User: What surface does this antibody Fv cover on its target, an HPt domain-containing protein?

Target: MAGLTADQRQRFSAALTRLDGDEDTLVMLAEMVTEDAPTMVAQLESEIDSGKLEDVAQTGHALKGLLSTFETGQPVSDLQPIIEAARSGDSGEVAVLFKSAQPRLRELVSEIGNLS

Starting Fv: VH: QVQLVQSGAEVKKPGASVKVSCKGSGYNFRVSFMHWVRQAPGQRLEWIGEIFAVDGDAKYNQKFKGRVTLTVDISASTAYMELSSLRSEDTAVYYCARGGKSFQRRRELAIWGQGTLVTVSS VL: DVVMTQSPLSLPVTPGEPASISCRSSQSLEDKFGDGFLNWYLQKPGQSPQLLIYGVSNRASGVPDRFSGSGSGTDFTLKISRVEAEDVGVYYCMQGSYDPPTFGQGTKVEIK

The predicted pose of the binder on its target:
């Protein structure tokens, strides 16, 4: 397989360290993210728009788990306040937090997609 | 080729524990979901739980929570299911099965092990 | 738990004729992931289950085109356009949309 670029290795160096430097596994995880994450982000948006807060918490938790293989800081860490606001029943706060996080979540998914 | 090979049949007394192994080959074991499903004689299939091998995160059917533990050994490409406090109604064939290649398809159980008969008798 | 109910539970068939198996869920499977997660498995005598249909209507690798799946919401169907002797066994539907994933009772298909 063609290798990762130096910039990609630097961007995901923490993730590679957690995988003991296993670039092939990182690429396979990236394929999984590329398959699922765009749909999960869209699902989360739909659930927020519909006020389905219990579903927001579940989808947010799943998305956070999937993306945490690649990034443990922002924007992935922004999912936790969204999950907590949803569990508290605060639909207004959920909408504000998601609007703030959404562009960077989509950018991260794209960056991960470029690994494969 | 993708294969799942399970450990052999077990005979246990009520109250004991059993640990069934499932060795995977022919795919990246680390980036996979392993499922456990059982079938008691004449009964439908029953899902026990799933485990994501890369981080060992497991989800269980609540019916078995507290009695079942799923684990993986990445270096051996092997998944394990341990069921404790066995009862006669736990007599069944226990299957491991590998899920699909994505999170949304993780429950597409495309590859199955050969099954392990666990008999619980007094 | 979501209850999956199959009909019929026993299906004697004549080779070359069509067969149809119904699967009904106690809740709509069209939820947060769109079309819902509904699979069909065949367990031939003495064998492990094998995946036939995933995602309601997609044939698994190596599955003949005489098998087709359809349905939405709570009602799903597996059809075999021309039953062959090798198709005997127990057919199970499975939902994976809700925790825990659950299976139907099974439909035993046998040659009459």
């Amino acid at each position: 397989m063609a290798g990762l670029t130096a910039d990609q290795r630097q961007r995901f160096s923490a993730a590679l360290t957690r995988l003991d430097g296993d670039e092939d596994t990182l690429v396979m995880l990236a394929e999984m993210v590329t398959e699922d994450a765009p749909t999960m982000v869209a699902q989360l948006e739909s659930e927020i728009d519909s006020g389905k807060l219990e579903d927001v918490a579940q989808t947010g938790h799943a998305l956070k788990g999937l993306l945490s293989t690649f990034e443990t800081g922002q924007p992935v860490s922004d999912l936790q306040p969204i999950i907590e606001a949803a569990r508290s029943g605060d639909s207004g706060e959920v909408a504000v937090l998601f609007k703030s996080a959404q562009p960077r979540l989509r950018e991260l998914v794209s960056e991960i997609g470029n690994l494969s | 080729q993708v294969q799942l090979v399970q450990s052999g049949a077990e005979v246990k007394k009520p109250g004991a524990s059993v640990k069934v192994s499932c060795k995977g080959s022919g795919y990246n074991f680390r980036v996979s979901f392993m499922h456990w499903v059982r079938q008691a004689p004449g009964q439908r299939l029953e899902w026990i739980g799933e485990i994501f091998a890369v981080d060992g995160d497991a989800k269980y059917n609540q019916k078995f929570k507290g009695r079942v533990t799923l684990t993986v050994d990445i270096s051996a490409s092997t998944a394990y299911m341990e069921l404790s406090s066995l009862r006669s109604e736990d007599t069944a064939v226990y299957y491991c099965a590998r899920g699909g290649k994505s999170f949304q398809r993780r429950r597409e159980l495309a590859i199955w092990g050969q099954g392990t008969l666990v008999t619980v008798s007094s | 738990d979501v209850v999956m109910t199959q009909s019929p539970l026993s299906l004697p068939v004549t080779p070359g004729e069509p067969a149809s198996i119904s699967c009904r869920s106690s809740q709509s499977l069209e939820d947060k992931f769109g079309d819902g997660f509904l699979n069909w498995y065949l367990q031939k005598p003495g064998q492990s289950p094998q995946l036939l249909i995933y995602g309601v209507s997609n044939r698994a690798s190596g599955v003949p085109d005489r098998f087709s799946g359809s349905g939405s919401g709570t009602d799903f169907t597996l059809k075999i356009s021309r039953v062959e002797a090798e198709d005997v066994g127990v057919y199970y539907c499975m939902q994976g949309s809700y925790d825990p994933p659950t299976f139907g009772q099974g439909t035993k298909v046998e040659i009459k």

Model: It covers a mostly helical face where methionines and leucines lie among acidic side chains, and reaches onto an adjoining loop. Every structure and effect described here comes from computational prediction, not measurement. Residues are numbered sequentially along each chain.

User: Assume heavy-chain S102Y is introduced. Is binding predicted to drop?

Model: Yes, it is predicted to drop sharply. Ser102 in CDR-H3 rests against target Glu35, and with tyrosine no reliable binding pose emerges. The ring may be too bulky for that spot.

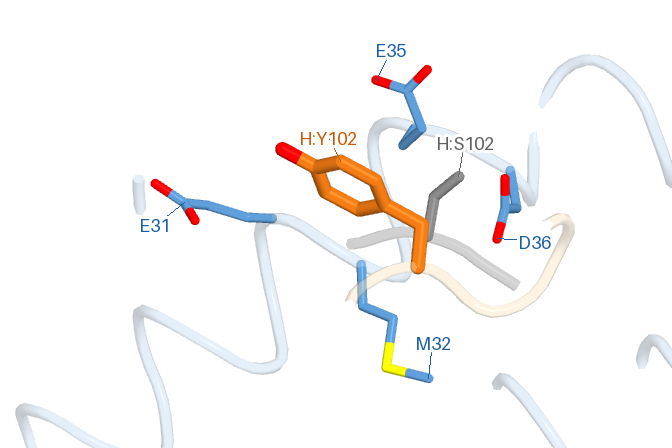
Heavy-chain S102Y, with the old side chain gray, the new one orange, and target Glu31, Met32, Glu35 and Asp36 blue. Only one of the repeated predictions is pictured each time, with dashes for its possible hydrogen bonds; some don't hold up in repeat predictions, and the text doesn't count them.

User: Does binding rise after heavy-chain V31L?

Model: No, predicted binding falls steeply. Val31 in CDR-H1 sits against target Met28 and Leu29. Leucine is also hydrophobic, yet leaves the complex uncertain, which suggests that valine's shorter shape matters.

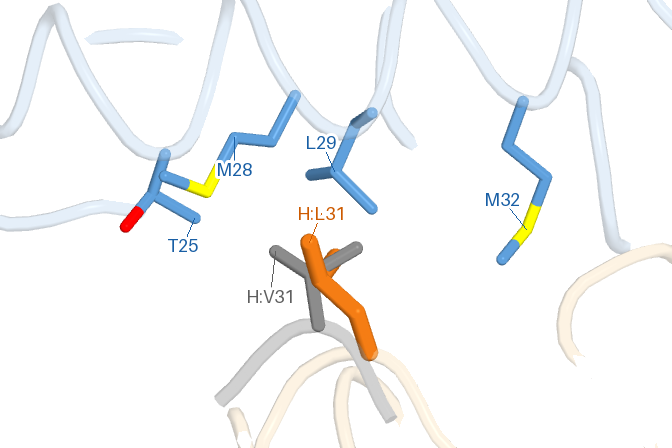
Heavy-chain V31L beside target Thr25, Met28, Leu29 and Met32.

User: Does the heavy-chain R30Y variant gain or lose affinity?

Model: It loses a great deal of predicted affinity. Arg30 in CDR-H1 forms salt bridges with target Asp20 and Asp22 and touches Thr25. The variant has no dependable pose, plausibly because neutral tyrosine cannot complement that acidic loop.

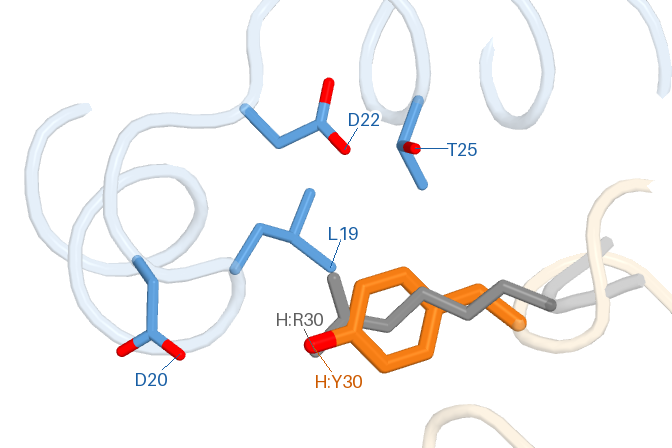
Heavy-chain R30Y near target Leu19, Asp20, Asp22 and Thr25.

User: Would heavy-chain S102D be a step backward?

Model: Yes, modelled binding worsens greatly. Serine's contact with target Glu35 gives way to an uncertain complex. Aspartate would put negative charge near target Glu35 and Asp36, so repulsion is a likely cause.

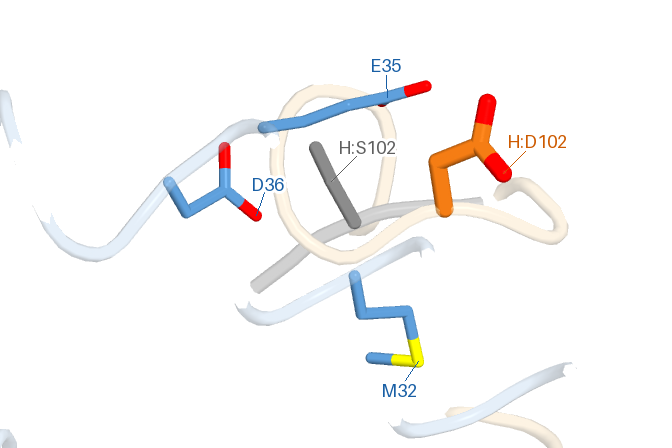
Heavy-chain S102D beside target Met32, Glu35 and Asp36.

User: Heavy-chain F52W: good idea or bad idea for binding?

Model: Good idea: predicted affinity rises substantially, and this becomes the working design. Phe52 in CDR-H2 touches target Met32, while the larger tryptophan spans both Leu29 and Met32.

Elsewhere, heavy-chain Val54 gains contact with target Thr69, and heavy-chain Phe103 with target Met32 and Leu66. Heavy-chain Arg30 loses its salt bridge to target Asp22, and heavy-chain Ser102 leaves target Glu35. Broader hydrophobic packing seems to outweigh those losses.

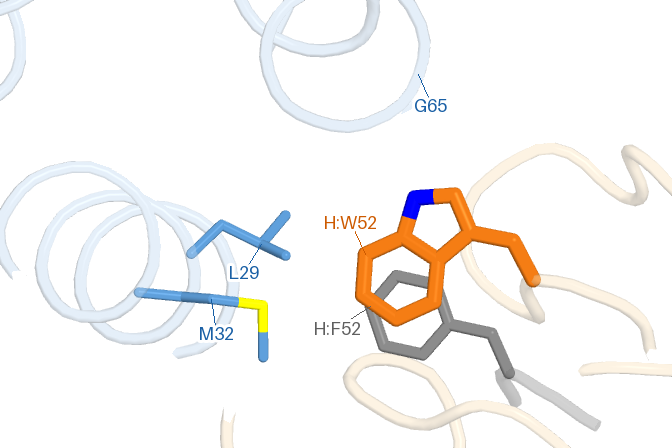
Heavy-chain F52W with target Leu29, Met32 and Gly65.

User: If heavy-chain R106L were built, would it beat the working design?

Model: Probably not; it is predicted to fall far short. Arg106 in CDR-H3 only grazes target Ala62, and leucine makes no lasting contact. However, heavy-chain Phe103 loses target Met40 and Ala62, and heavy-chain Gln104 loses its backbone hydrogen bond to target Asp36. The arginine may support the loop's shape.

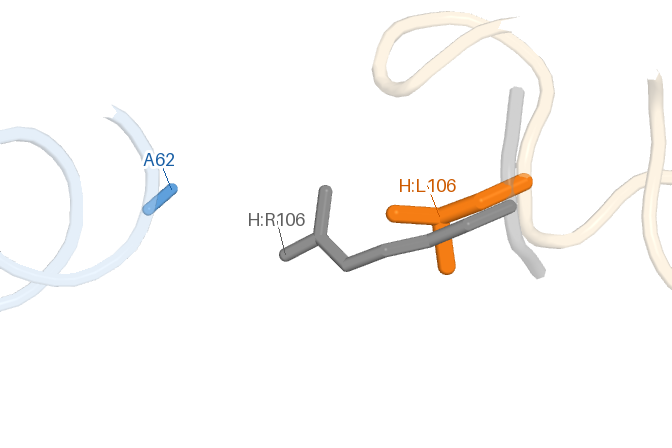
Heavy-chain R106L near target Ala62.

User: Suppose light-chain S97L is introduced. Does binding drop?

Model: Yes, a large drop is predicted. Ser97 in CDR-L3 brushes target Gln58, whereas leucine finds no stable partner, and heavy-chain Gln104 loses its packing against target Asp36. These small changes do not readily explain the size of the loss.

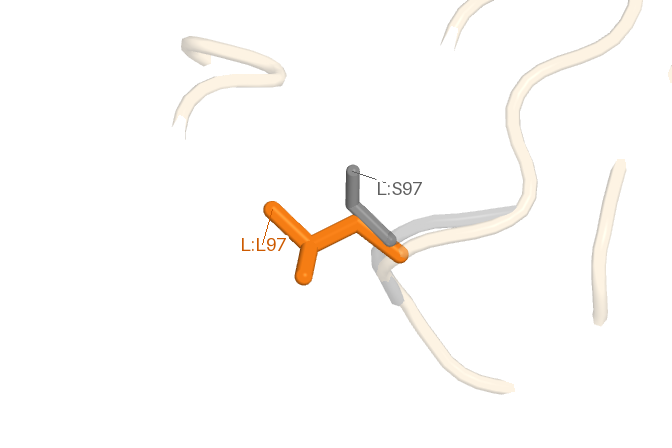
Light-chain S97L, with the old binder overlaid on the new pose and no target residue close enough to show.

User: Determine whether binding rises after light-chain G34N.

Model: No, it stays flat in the prediction. Neither glycine nor asparagine at this CDR-L1 position consistently touches the target, and the working design keeps glycine.

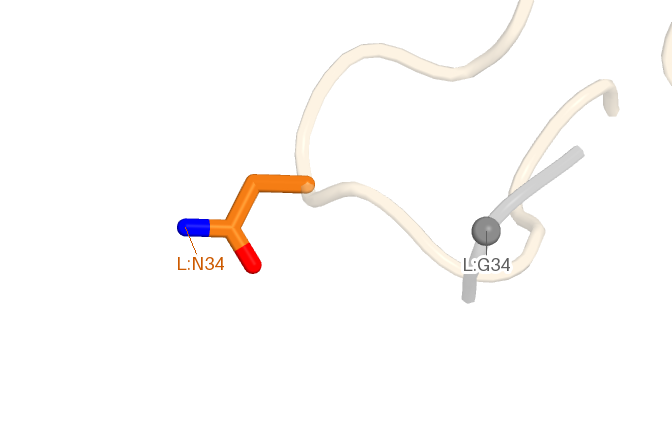
Light-chain G34N, with the old binder overlaid on the new pose and no target residue in range.

User: Does heavy-chain F103Y gain or lose affinity?

Model: Neither; predicted affinity is conserved, so phenylalanine stays. Phe103 in CDR-H3 nestles among target Met32, Asp36, Met40, Ala62, Gly65 and Leu66, with a backbone hydrogen bond to Asp36. Tyrosine keeps that bond but gives up Met32, Gly65 and Leu66.

Meanwhile, heavy-chain Trp52 trades target Leu29 for Leu66 and Thr69, and heavy-chain Val31 picks up target Met28. The gains and losses may cancel.

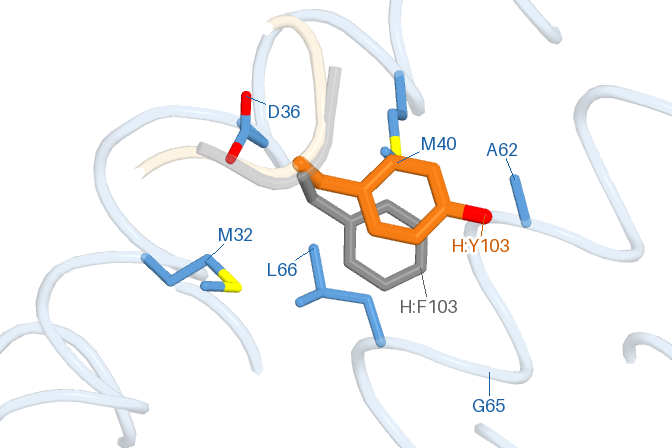
Heavy-chain F103Y among target Met32, Asp36, Met40, Ala62 and Leu66.

User: Would heavy-chain F103T set the binder back?

Model: Yes, computed binding is far worse, and the Fv can no longer be placed reliably. Threonine is probably too small to fill the space the ring occupies between target Met32, Met40, Ala62 and Leu66.

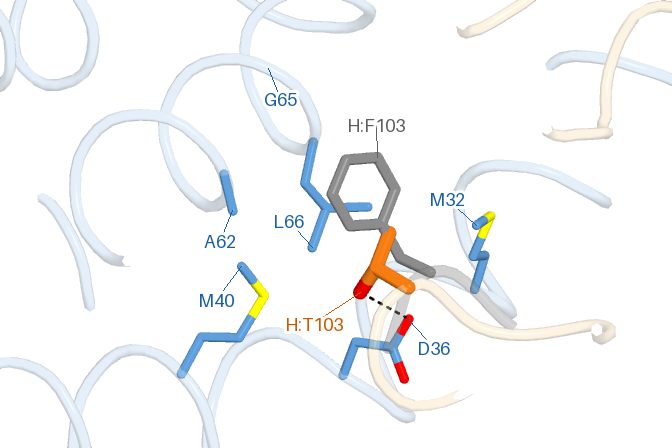
Heavy-chain F103T among target Met32, Asp36, Met40, Ala62 and Leu66.

User: Is heavy-chain Q104L a good or bad idea?

Model: A good one: predicted affinity rises, and the substitution joins F52W in the working design. Gln104 in CDR-H3 lies against target Asp36 and Met40, with a backbone hydrogen bond to Asp36. Leucine preserves all of this and adds target Thr39, while heavy-chain Ser102 gains a hydrogen bond to target Asp36. A nonpolar side chain likely suits the methionine and the threonine's methyl group, and a backbone bond needs no side-chain amide.

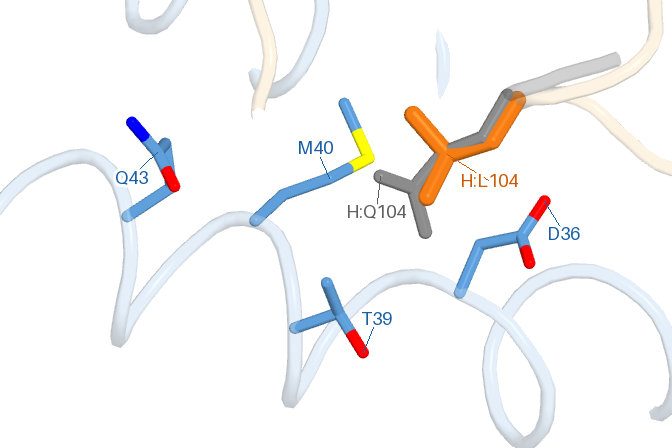
Heavy-chain Q104L beside target Asp36, Thr39, Met40 and Gln43.

User: Would a light-chain F33D variant beat the working design?

Model: Probably not; they are predicted to be even, so phenylalanine remains. Phe33 in CDR-L1 only skims target Gln43, and aspartate holds no contact. That marginal touch apparently contributes little.

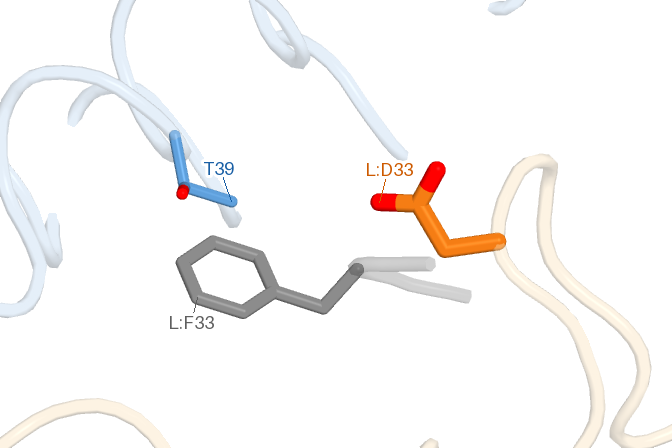
Light-chain F33D near target Thr39, with the old binder overlaid on the new pose.

User: Assume heavy-chain S102T is made. Is binding expected to drop?

Model: No, it is expected to stay level, and serine is retained. Threonine keeps the hydrogen bond to target Asp36 and adds contact with Glu35. Given the earlier tyrosine and aspartate variants, this position seems to prefer a small, neutral side chain.

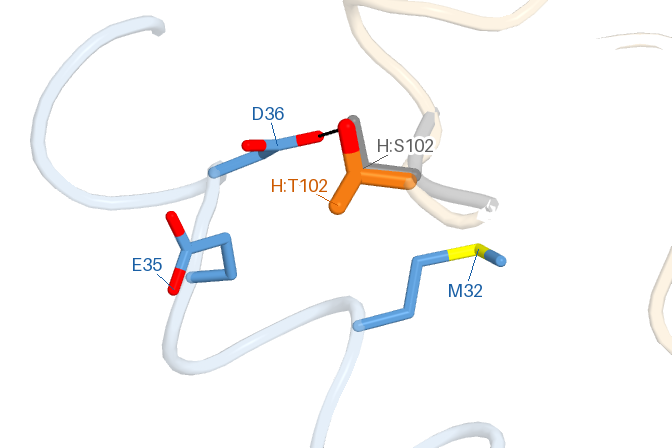
Heavy-chain S102T beside target Met32, Glu35 and Asp36.

User: With heavy-chain Leu104 now in place, does binding rise after heavy-chain F103Y?

Model: No, predicted binding is flat again. This time tyrosine keeps all of phenylalanine's contacts, adds target Gly65 and hydrogen-bonds to the backbone of target Leu66. The cost of taking its hydroxyl out of water may offset that bond. Phenylalanine stays.

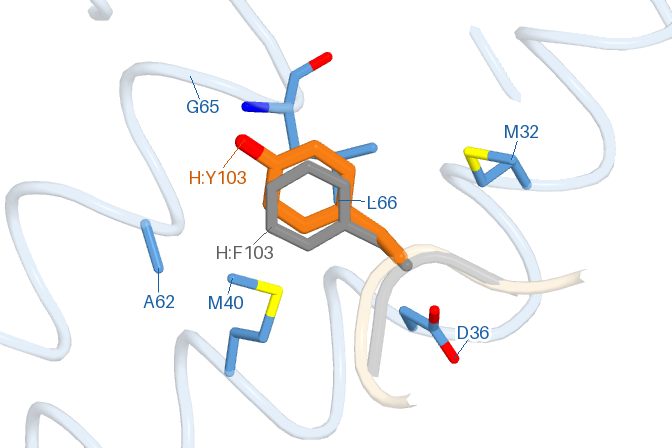
Heavy-chain F103Y among target Met32, Asp36, Met40, Gly65 and Leu66.

User: Is affinity gained or lost with heavy-chain F103R?

Model: A heavy loss is predicted. Arginine keeps the backbone hydrogen bond to target Asp36, but of the ring's packing partners only target Leu66 remains. A flexible, charged side chain seems a poor match for this largely hydrophobic hollow, even with an aspartate nearby.

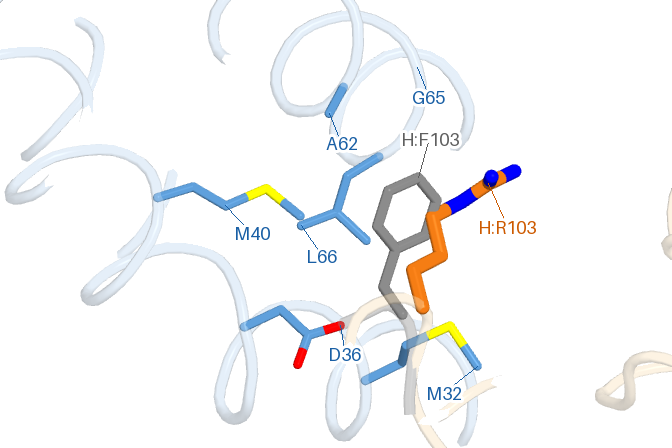
Heavy-chain F103R among target Met32, Asp36, Met40, Ala62 and Leu66.

User: Would light-chain G34K be a step backward?

Model: No, the prediction is more like standing still. Lysine, like glycine, forms no persistent target contact, so its charge apparently goes unused. It is not carried forward.

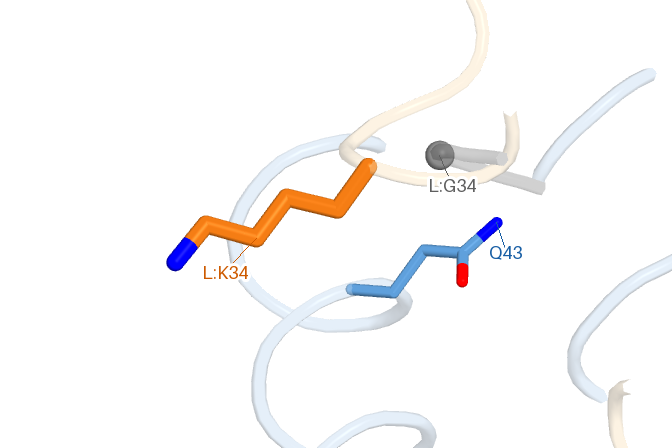
Light-chain G34K with target Gln43.

User: Light-chain G34S: good or bad for binding?

Model: Neither, really. Modelled binding holds steady, and glycine stays. Serine engages the target no more than glycine does, consistent with a position outside the interface.

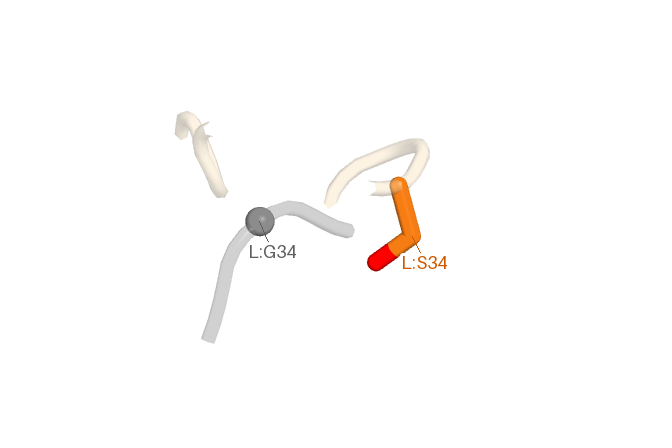
Light-chain G34S, with the old binder overlaid on the new pose and no target residue near enough to draw.

User: Which design is best overall, and what does this target want from a binder?

Model: The best carries heavy-chain F52W/Q104L. It is predicted to bind far better than the starting Fv, with a confidently modelled interface.

Its sequence: VH: QVQLVQSGAEVKKPGASVKVSCKGSGYNFRVSFMHWVRQAPGQRLEWIGEIWAVDGDAKYNQKFKGRVTLTVDISASTAYMELSSLRSEDTAVYYCARGGKSFLRRRELAIWGQGTLVTVSS VL: DVVMTQSPLSLPVTPGEPASISCRSSQSLEDKFGDGFLNWYLQKPGQSPQLLIYGVSNRASGVPDRFSGSGSGTDFTLKISRVEAEDVGVYYCMQGSYDPPTFGQGTKVEIK

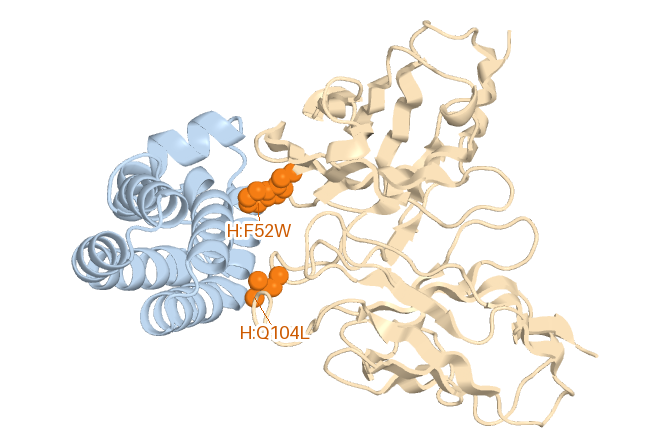
The whole final complex, with the target pale blue, the binder pale orange and the heavy-chain F52W/Q104L side chains as orange spheres.

The predictions favor hydrophobic heavy-chain packing: a broad Trp52 over target Leu29 and Met32, an aromatic phenylalanine or tyrosine at heavy-chain 103 against target Met40 and Ala62, and heavy-chain Leu104 on target Thr39 and Met40. Compact heavy-chain Val31 covers target Met28 and Leu29.

Polar contacts surround this core. Positively charged heavy-chain Arg30 pairs with target Asp20, while the CDR-H3 backbone and a small hydroxyl side chain at heavy-chain 102 hydrogen-bond to target Asp36. Heavy-chain Asn28 and Val54 and light-chain Lys32 also make contacts, though no variant tests them.

On the heavy chain, the predictions argue against tyrosine at 30, leucine at 31, bulk or negative charge at 102, and losing the ring at 103. They also disfavor leucine in place of heavy-chain Arg106 or light-chain Ser97, although both residues scarcely reach the target. The substitutions tried at light-chain 33 and 34 offer no predicted gain.